# Nanobody designs against UPF0235 protein DRQ25_13985

Target, the bacterial UPF0235 protein DRQ25_13985: MRGENGILHLRIKVIPRAGITEVRGRMADNTVKIALNAPPSDGKANAELIKFLAGEFATRSSSVSILSGNSSRKKLIAIASYSKIPGWFREQVP

Starting nanobody (VHH), numbered sequentially: QVQLQESGGGLVQAGGSLRLSCAASGNISSIEIYGWYRQAPGKERELVASIFKNGNTAYADSVKGRFTISRDNAKNTVYLQMNSLKPEDTAVYYCAAALDRGDGGLLYGLLNPDYWGQGTQVTVSS

Folding the sequences together gives this model.
Amino acid sequence: MRGENGILHLRIKVIPRAGITEVRGRMADNTVKIALNAPPSDGKANAELIKFLAGEFATRSSSVSILSGNSSRKKLIAIASYSKIPGWFREQVP
Amino acid sequence: QVQLQESGGGLVQAGGSLRLSCAASGNISSIEIYGWYRQAPGKERELVASIFKNGNTAYADSVKGRFTISRDNAKNTVYLQMNSLKPEDTAVYYCAAALDRGDGGLLYGLLNPDYWGQGTQVTVSS
Repeated sequence: MRGENGILHLRIKVIPRAGITEVRGRMADNTVKIALNAPPSDGKANAELIKFLAGEFATRSSSVSILSGNSSRKKLIAIASYSKIPGWFREQVP
Repeated sequence: QVQLQESGGGLVQAGGSLRLSCAASGNISSIEIYGWYRQAPGKERELVASIFKNGNTAYADSVKGRFTISRDNAKNTVYLQMNSLKPEDTAVYYCAAALDRGDGGLLYGLLNPDYWGQGTQVTVSS
């Protein structure tokens, strides 16, 4: 099932040079920490991030956009045409 | 505490344009995101465009390049410029707003907007 007309929004903080790409939890403002198995170079880290999010939300890489923070570890992301919402996205800090 | 009033809907031929307006009033200083949703008959309501307080915008793939969301802070009004309209754009369009609740981007705004307008009908004839 694919959400062809929908958008989701997500704030993230990137942790580069990790041994595995994975979600590492949340900051106090609910920004999601994501470790990336990629060097901190903006091109490589951004590509790994887009690939990871596309897989998690079951969408195309072209439907994942970095709205702000292309050269920053803190990024605002839009995800379109998703067909899956991963459990870590739905979690709410009490 | 926030009221949203849409206007600008109507009947238009395919290929035509409309501009929707959403006038916001009340305690609007805390709004982090405005969005335009649409709902076609028999379908779920879907977010098609959003604009953040910092000016960043995002679009559903189905409307990219044809729709533009913008805002006029002096008039407290959010716009949706819809160009190259197609019959499949026929829907009720809703303005929505979400507050910055401090709960971050995981449940950010427009999956669960805090405020809704009444809706305005857009009909695109072939």

All structures and binding outcomes here are computed predictions, not measurements.

## CDR2 and the target's strands

The first design makes N56T in CDR2, where the asparagine only grazes L67, S68 and L76 on the target's strands. The mutation is predicted to be helpful, and this design becomes the running best. T56 packs against L67, while binder D103 loses a backbone hydrogen bond to target N30. Threonine's methyl group probably suits the leucine surface better than a polar amide does.

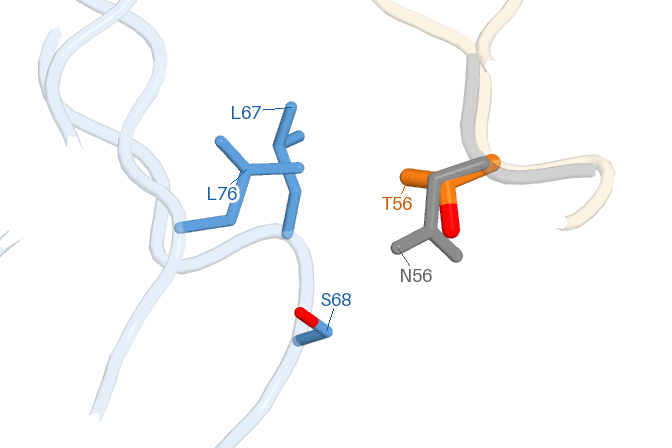
N56T beside target L67, S68 and L76, with the old side chain in gray, the new one in orange and target residues in blue. Dashes in these pictures mark polar contacts in a single prediction; a bond that most other predictions lack is treated as absent in the text.

## CDR1, CDR2 and CDR3 around target H9, R11 and N30

E32I in CDR1 is combined with L107V and Y108F in CDR3. In the running best, E32 forms a salt bridge with target R11, L107 brushes target N30 and F89, and Y108 packs on F89. The design ranks far lower and is dropped. No reliable pose emerges. Losing the charged partner of R11 is a plausible cause, but the three mutations cannot be separated.

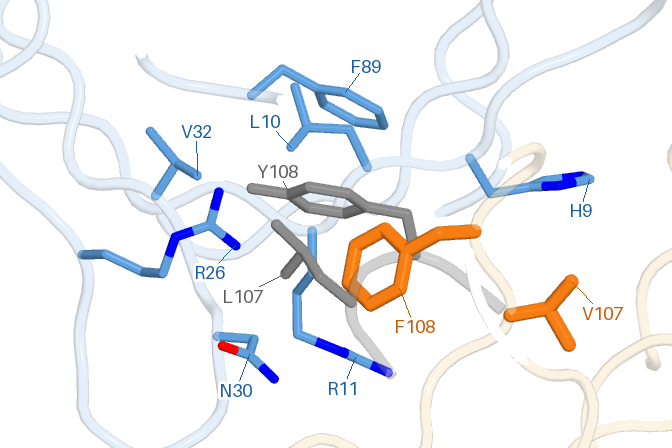
Y108F and L107V, with target H9, R11, N30 and F89 among the residues shown.

G104L places a large side chain in CDR3, where the glycine lightly touches target N30. This is expected to reduce affinity sharply, so G104 stays. The variant cannot be placed on the target with confidence. The loop may have no room for leucine here, or may need a backbone shape that glycine adopts more easily.

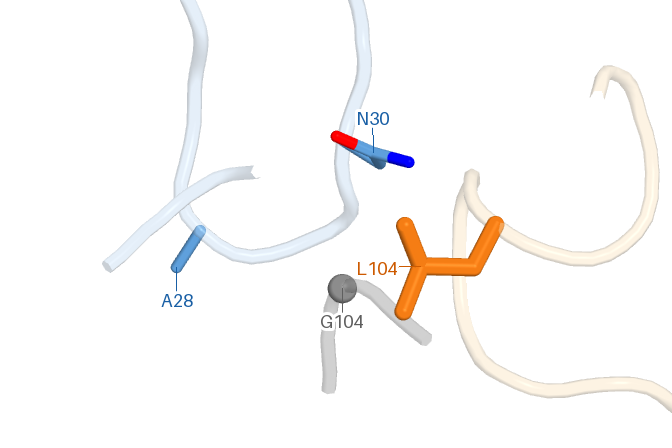
G104L near target A28 and N30, with the variant laid onto the earlier pose.

Another design joins Y59H in CDR2 with Y108N and L110F in CDR3. Y59 skims target I7 and A80, Y108 rests on target F89, and L110 has faint contact with target H9. Together the mutations are predicted to be harmless but no help, and none is kept. H59 still skims I7, N108 makes only light contacts, including R11 and F89, and F110 packs on target L8. The packing gained at 110 may offset that lost at 108.

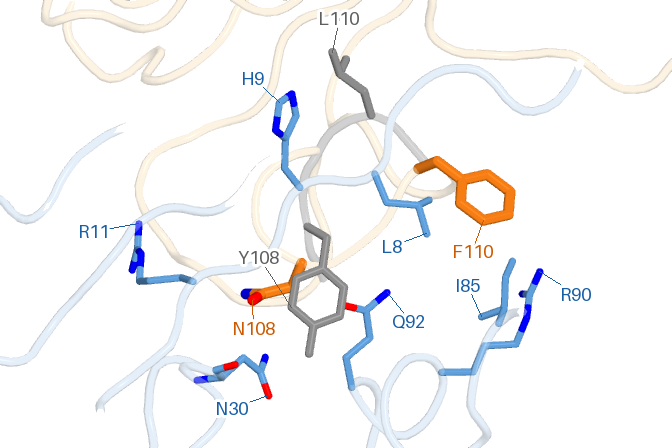
Y108N and L110F, with target L8, H9, R11 and N30 among the residues shown.

D103S removes a negative charge from CDR3, at a position that just reaches target A28. The design ranks about level with the running best, which is retained. S103 makes a backbone hydrogen bond to target N30, yet neither this bond nor the aspartate's charge appears to matter much.

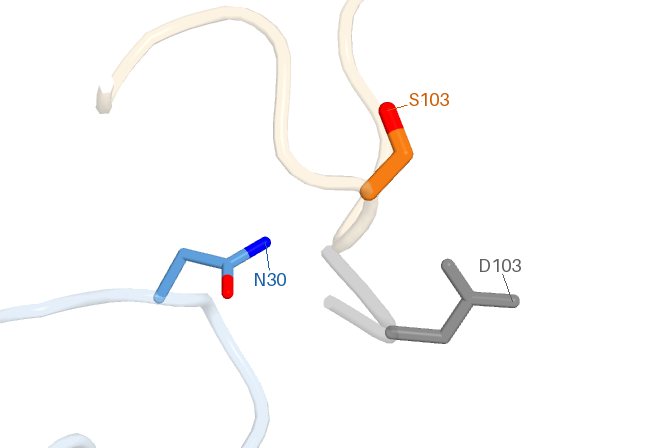
D103S beside target N30, with the old binder laid onto the new pose.

E32R reverses the charge of the CDR1 residue paired with target R11. It comes with G105H and L110Q in CDR3, whose original residues graze target N30 and H9, respectively. The combination is predicted to be very harmful and is discarded. It yields no dependable pose. Arginine facing arginine should be repulsive, and both designs that replace E32 fare badly, although each carries other mutations that could be responsible.

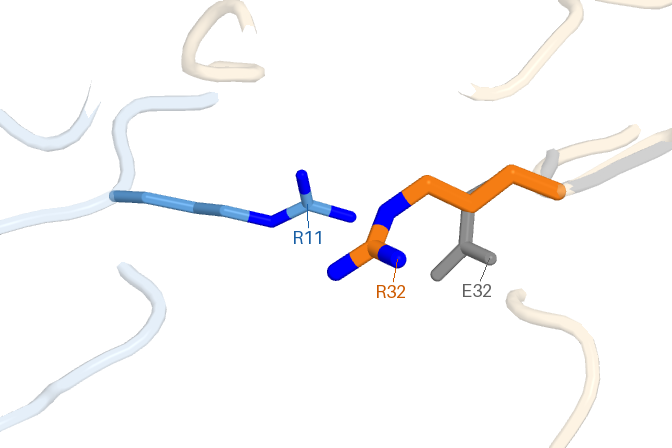
E32R beside target R11, with the variant laid onto the earlier pose.

## CDR2 and CDR3 by target L67 and F89

T56P and T57R in CDR2 are paired with Y108F in CDR3. T56 packs on target L67, T57 barely reaches the same leucine, and Y108 lies against target F89. This design is expected to enhance affinity greatly and becomes the running best.

The pose shifts. P56 packs on both L67 and L76 of the target, R57 remains marginal, and F108 only brushes target H9. Binder L106 gains packing on target F89 and Q92, and binder L107 on target P94, while binder S50 loses its packing on H9. Proline's nonpolar ring may fit the two leucines and stiffen CDR2, but no mutation can be credited alone. The result does show that Y108F, part of an earlier discarded design, is acceptable in this setting.

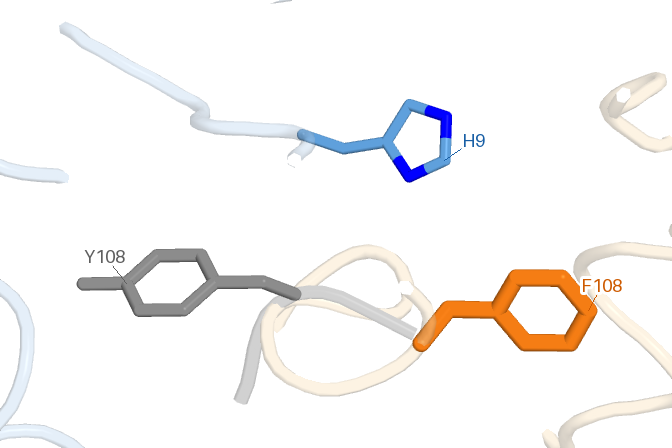
Y108F near target H9, with the old binder laid onto the new pose.

## The CDR3 loop

G105A adds a methyl group to a CDR3 residue that now lightly touches target H9. The design ranks higher and takes over as the running best. A105 forms a backbone hydrogen bond to H9, although binder L106 and L107 give up their packing on target Q92 and P94. Since the bond comes from the main chain, alanine probably helps by steadying the loop in a shape that presents it to the target's strand.

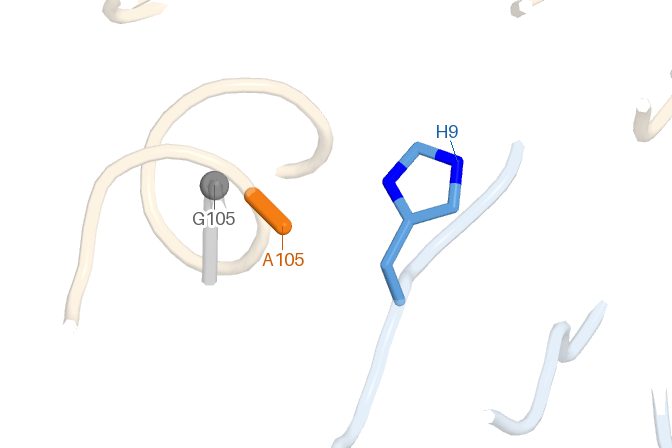
G105A beside target H9.

G102D, L106M and F108D change CDR3 together. G102 grazes target D29 and N30, L106 packs on target F89, and F108 brushes target H9. Affinity is expected to fall steeply, and the mutations are set aside. In a shifted pose, D102 has no stable contact, M106 only skims target R11 and N30, and D108 packs against target R90 and forms a salt bridge with it. The bond from binder A105 to H9 is gone, as is the packing of binder L110 on F89. The new salt bridge apparently cannot make up for the displaced loop.

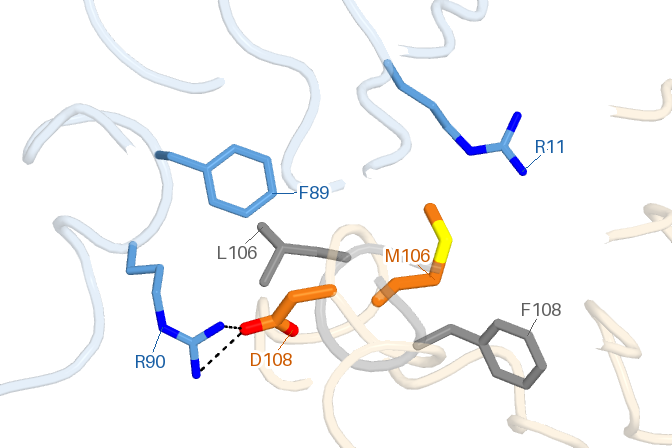
L106M and F108D with target R11, F89 and R90, and the old binder laid onto the new pose.

D103L substitutes a hydrophobic side chain for an aspartate that now just touches target N30. The mutation is predicted to be harmless, with no real gain, so D103 remains. L103 packs on target N30 and P94, and binder A105 and L106 add packing on target H9 and Q92, respectively. These extra contacts do not explain the unchanged ranking. With serine also neutral, position 103 seems tolerant of quite different chemistry.

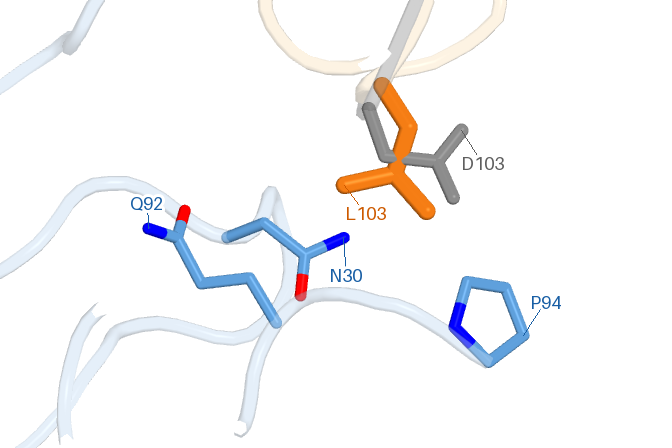
D103L with target N30, Q92 and P94.

G109V introduces a branched side chain where the CDR3 glycine lies in light contact with target I7, L8, H9 and Y82. The design ranks far lower and is not carried forward. The pose moves, leaving V109 without a lasting contact. Framework E46 gains a hydrogen bond to target N5, but A105 loses its bond to H9 and L110 its packing on target F89. Glycine probably lets the loop approach the strand more closely than valine can.

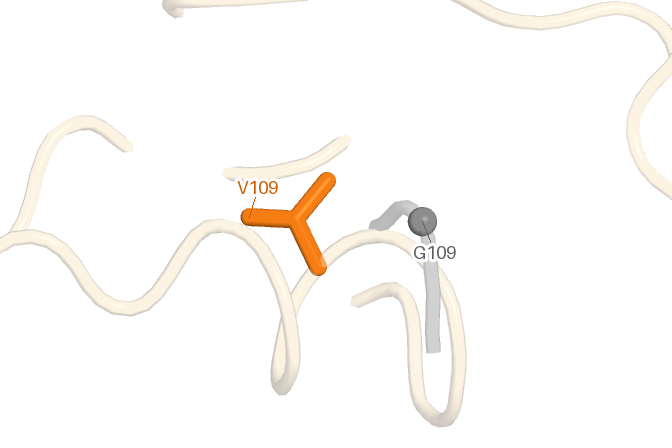
G109V, with the old binder laid onto the new pose and no target residue close enough to draw.

L107P replaces a CDR3 leucine that has no consistent target contact in the running best. The mutation is predicted to be strongly harmful, and leucine is kept. P107 does pack on target F89 and Q92, but the A105 bond to target H9 and the L110 packing on F89 both disappear. Proline restricts the backbone and lacks an amide hydrogen, so it may distort the loop that positions those neighbors.

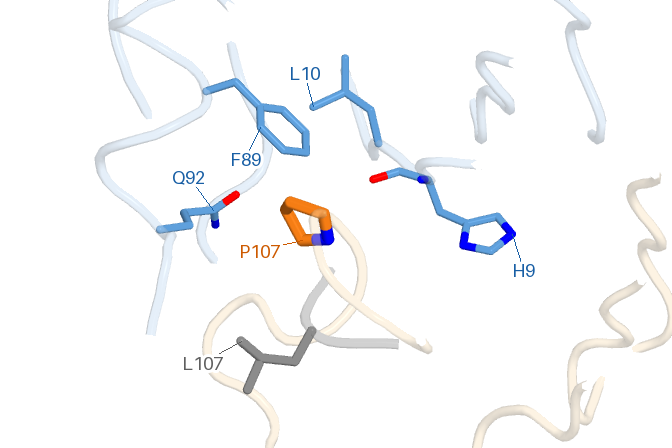
L107P with target H9, L10, F89 and Q92, and the old binder laid onto the new pose.

## CDR2 over target I7 and H9

S50R lengthens and charges a CDR2 residue that hydrogen bonds to target H9. A large loss of affinity is expected, and the running best stands. No credible pose is found. Serine supplies a hydroxyl at short range, whereas arginine is probably too long for the site and would bring a charge close to nonpolar strand residues.

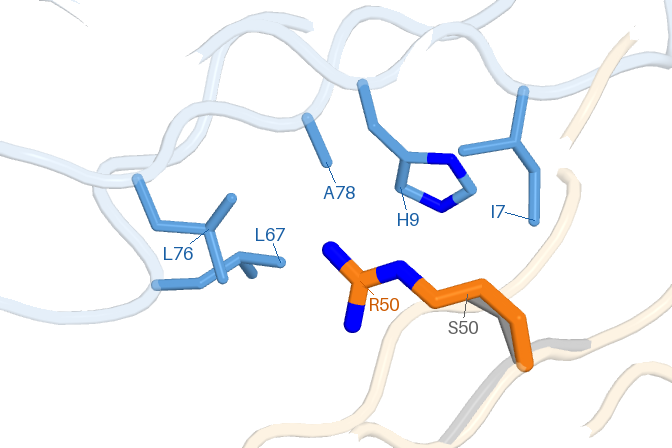
S50R with target I7, H9, L67, L76 and A78, and the variant laid onto the earlier pose.

A58Y puts an aromatic ring in place of the CDR2 alanine that packs on target I7 and L67. This design ranks far below the running best and is rejected. Its pose is too uncertain to read contacts from. The methyl group likely fills the available space already, so tyrosine would push the surfaces apart.

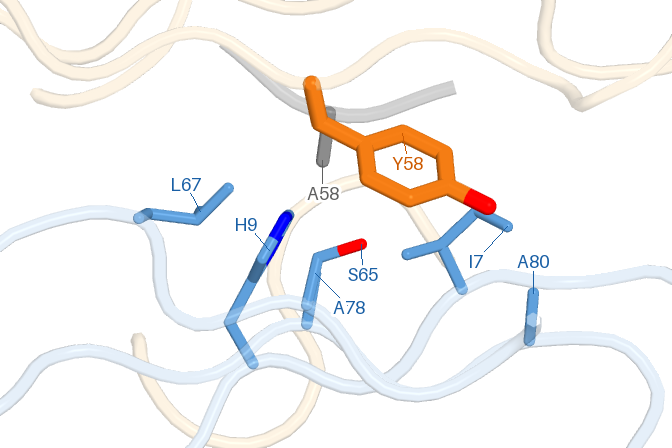
A58Y with target I7, H9, L67 and nearby strand residues.

## CDR3 by target D29, N30 and F89, and CDR2 by I7

G102D is now made alone, at the CDR3 glycine that grazes target D29 and N30. It is predicted to be harmful and is not adopted. D102 makes only faint contact with target A28 and D29. Repulsion from D29 or the loss of glycine's flexibility could account for this. The penalty is smaller than in the earlier triple mutant, suggesting that L106M, F108D or both added to that loss.

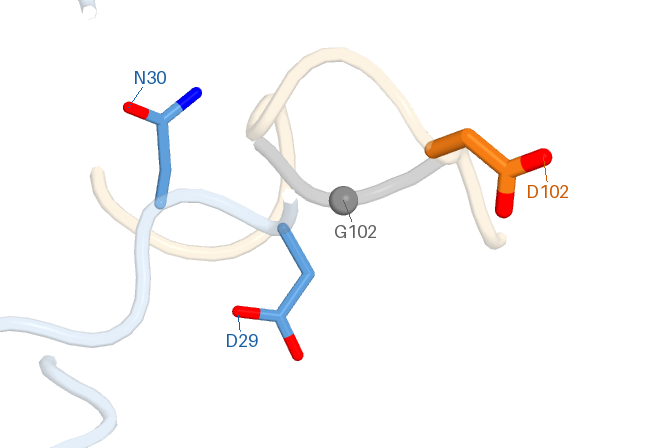
G102D near target D29 and N30.

Y59N in CDR2 accompanies G102S and D103S in CDR3. The original contacts are all light: Y59 with target I7 and A80, G102 with target D29 and N30, and D103 with N30. The set is expected to reduce affinity greatly and is dropped. In the altered pose, N59 still skims I7, S102 has no stable partner, and S103 packs on target V93. Binder L107 gains packing on target F89 as L106 loses it, and the A105 bond to target H9 breaks. D103S was neutral in an earlier background, which casts suspicion on the other two mutations. An uncharged replacement for G102 may also upset the loop, but Y59N cannot be excluded.

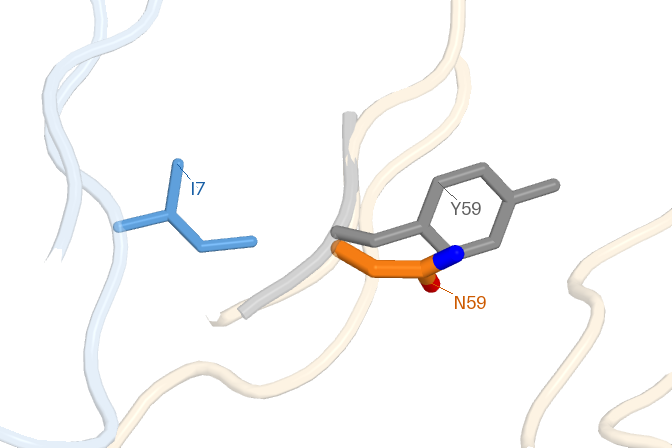
Y59N beside target I7.

L107G removes the side chain of the CDR3 leucine that lacks a steady target contact. The design ranks much lower, leaving the running best unchanged. The pose shifts, G107 barely reaches target F89, and A105 again loses its bond to target H9. Since both proline and glycine cost this bond, leucine probably helps hold the loop's shape even without binding the target directly.

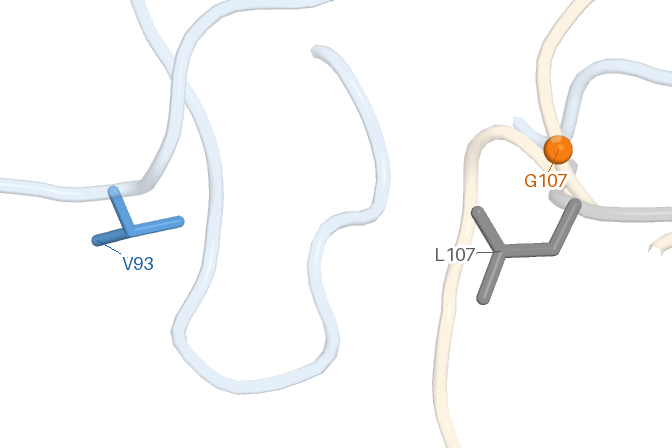
L107G near target V93.

## The whole interface

The best design overall carries N56P (by way of threonine), T57R, G105A and Y108F. It ranks far higher than the starting nanobody, and its interface is predicted with confidence.

Its sequence: QVQLQESGGGLVQAGGSLRLSCAASGNISSIEIYGWYRQAPGKERELVASIFKNGPRAYADSVKGRFTISRDNAKNTVYLQMNSLKPEDTAVYYCAAALDRGDGALLFGLLNPDYWGQGTQVTVSS

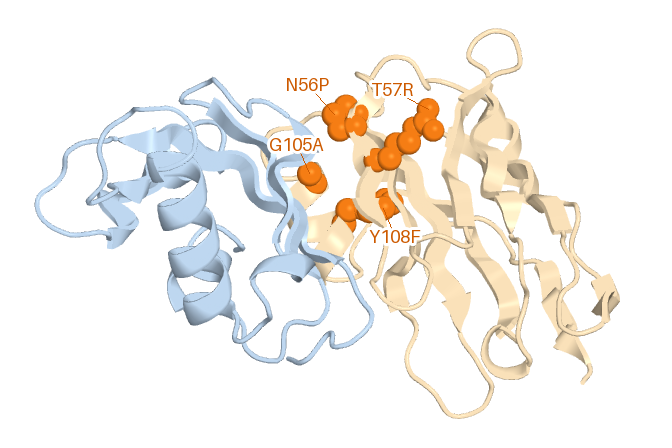
The final complex, with the target in pale blue, the binder in pale orange and side chains that differ from the start as orange spheres.

The predictions favor a binder that covers the target's strands with closely fitting, mostly nonpolar side chains. Binder L47 and the small A58 lie on target I7, A58 also meets L67, and F52 and P56 cover L76. Target H9 is central, with packing from F52 and hydrogen bonds from the short S50 side chain and the A105 backbone. In CDR3, the leucines at 106 and 110 pack on target F89, and L110 also reaches target L8.

Around this core, the models favor an acidic residue at binder 32 opposite target R11, although it was never mutated alone. Framework D61 hydrogen bonds to target S63 and S81, and framework E46 packs on target N5. Neither is tested by mutation.

The predictions also favor preserving the shape of CDR3, with glycine at 102, 104 and 109, alanine at 105 and leucine at 107, while position 103 is permissive. They argue against bulky residues at 50 and 58, and against new contacts that come at the cost of the backbone bond to target H9 or the packing on target F89.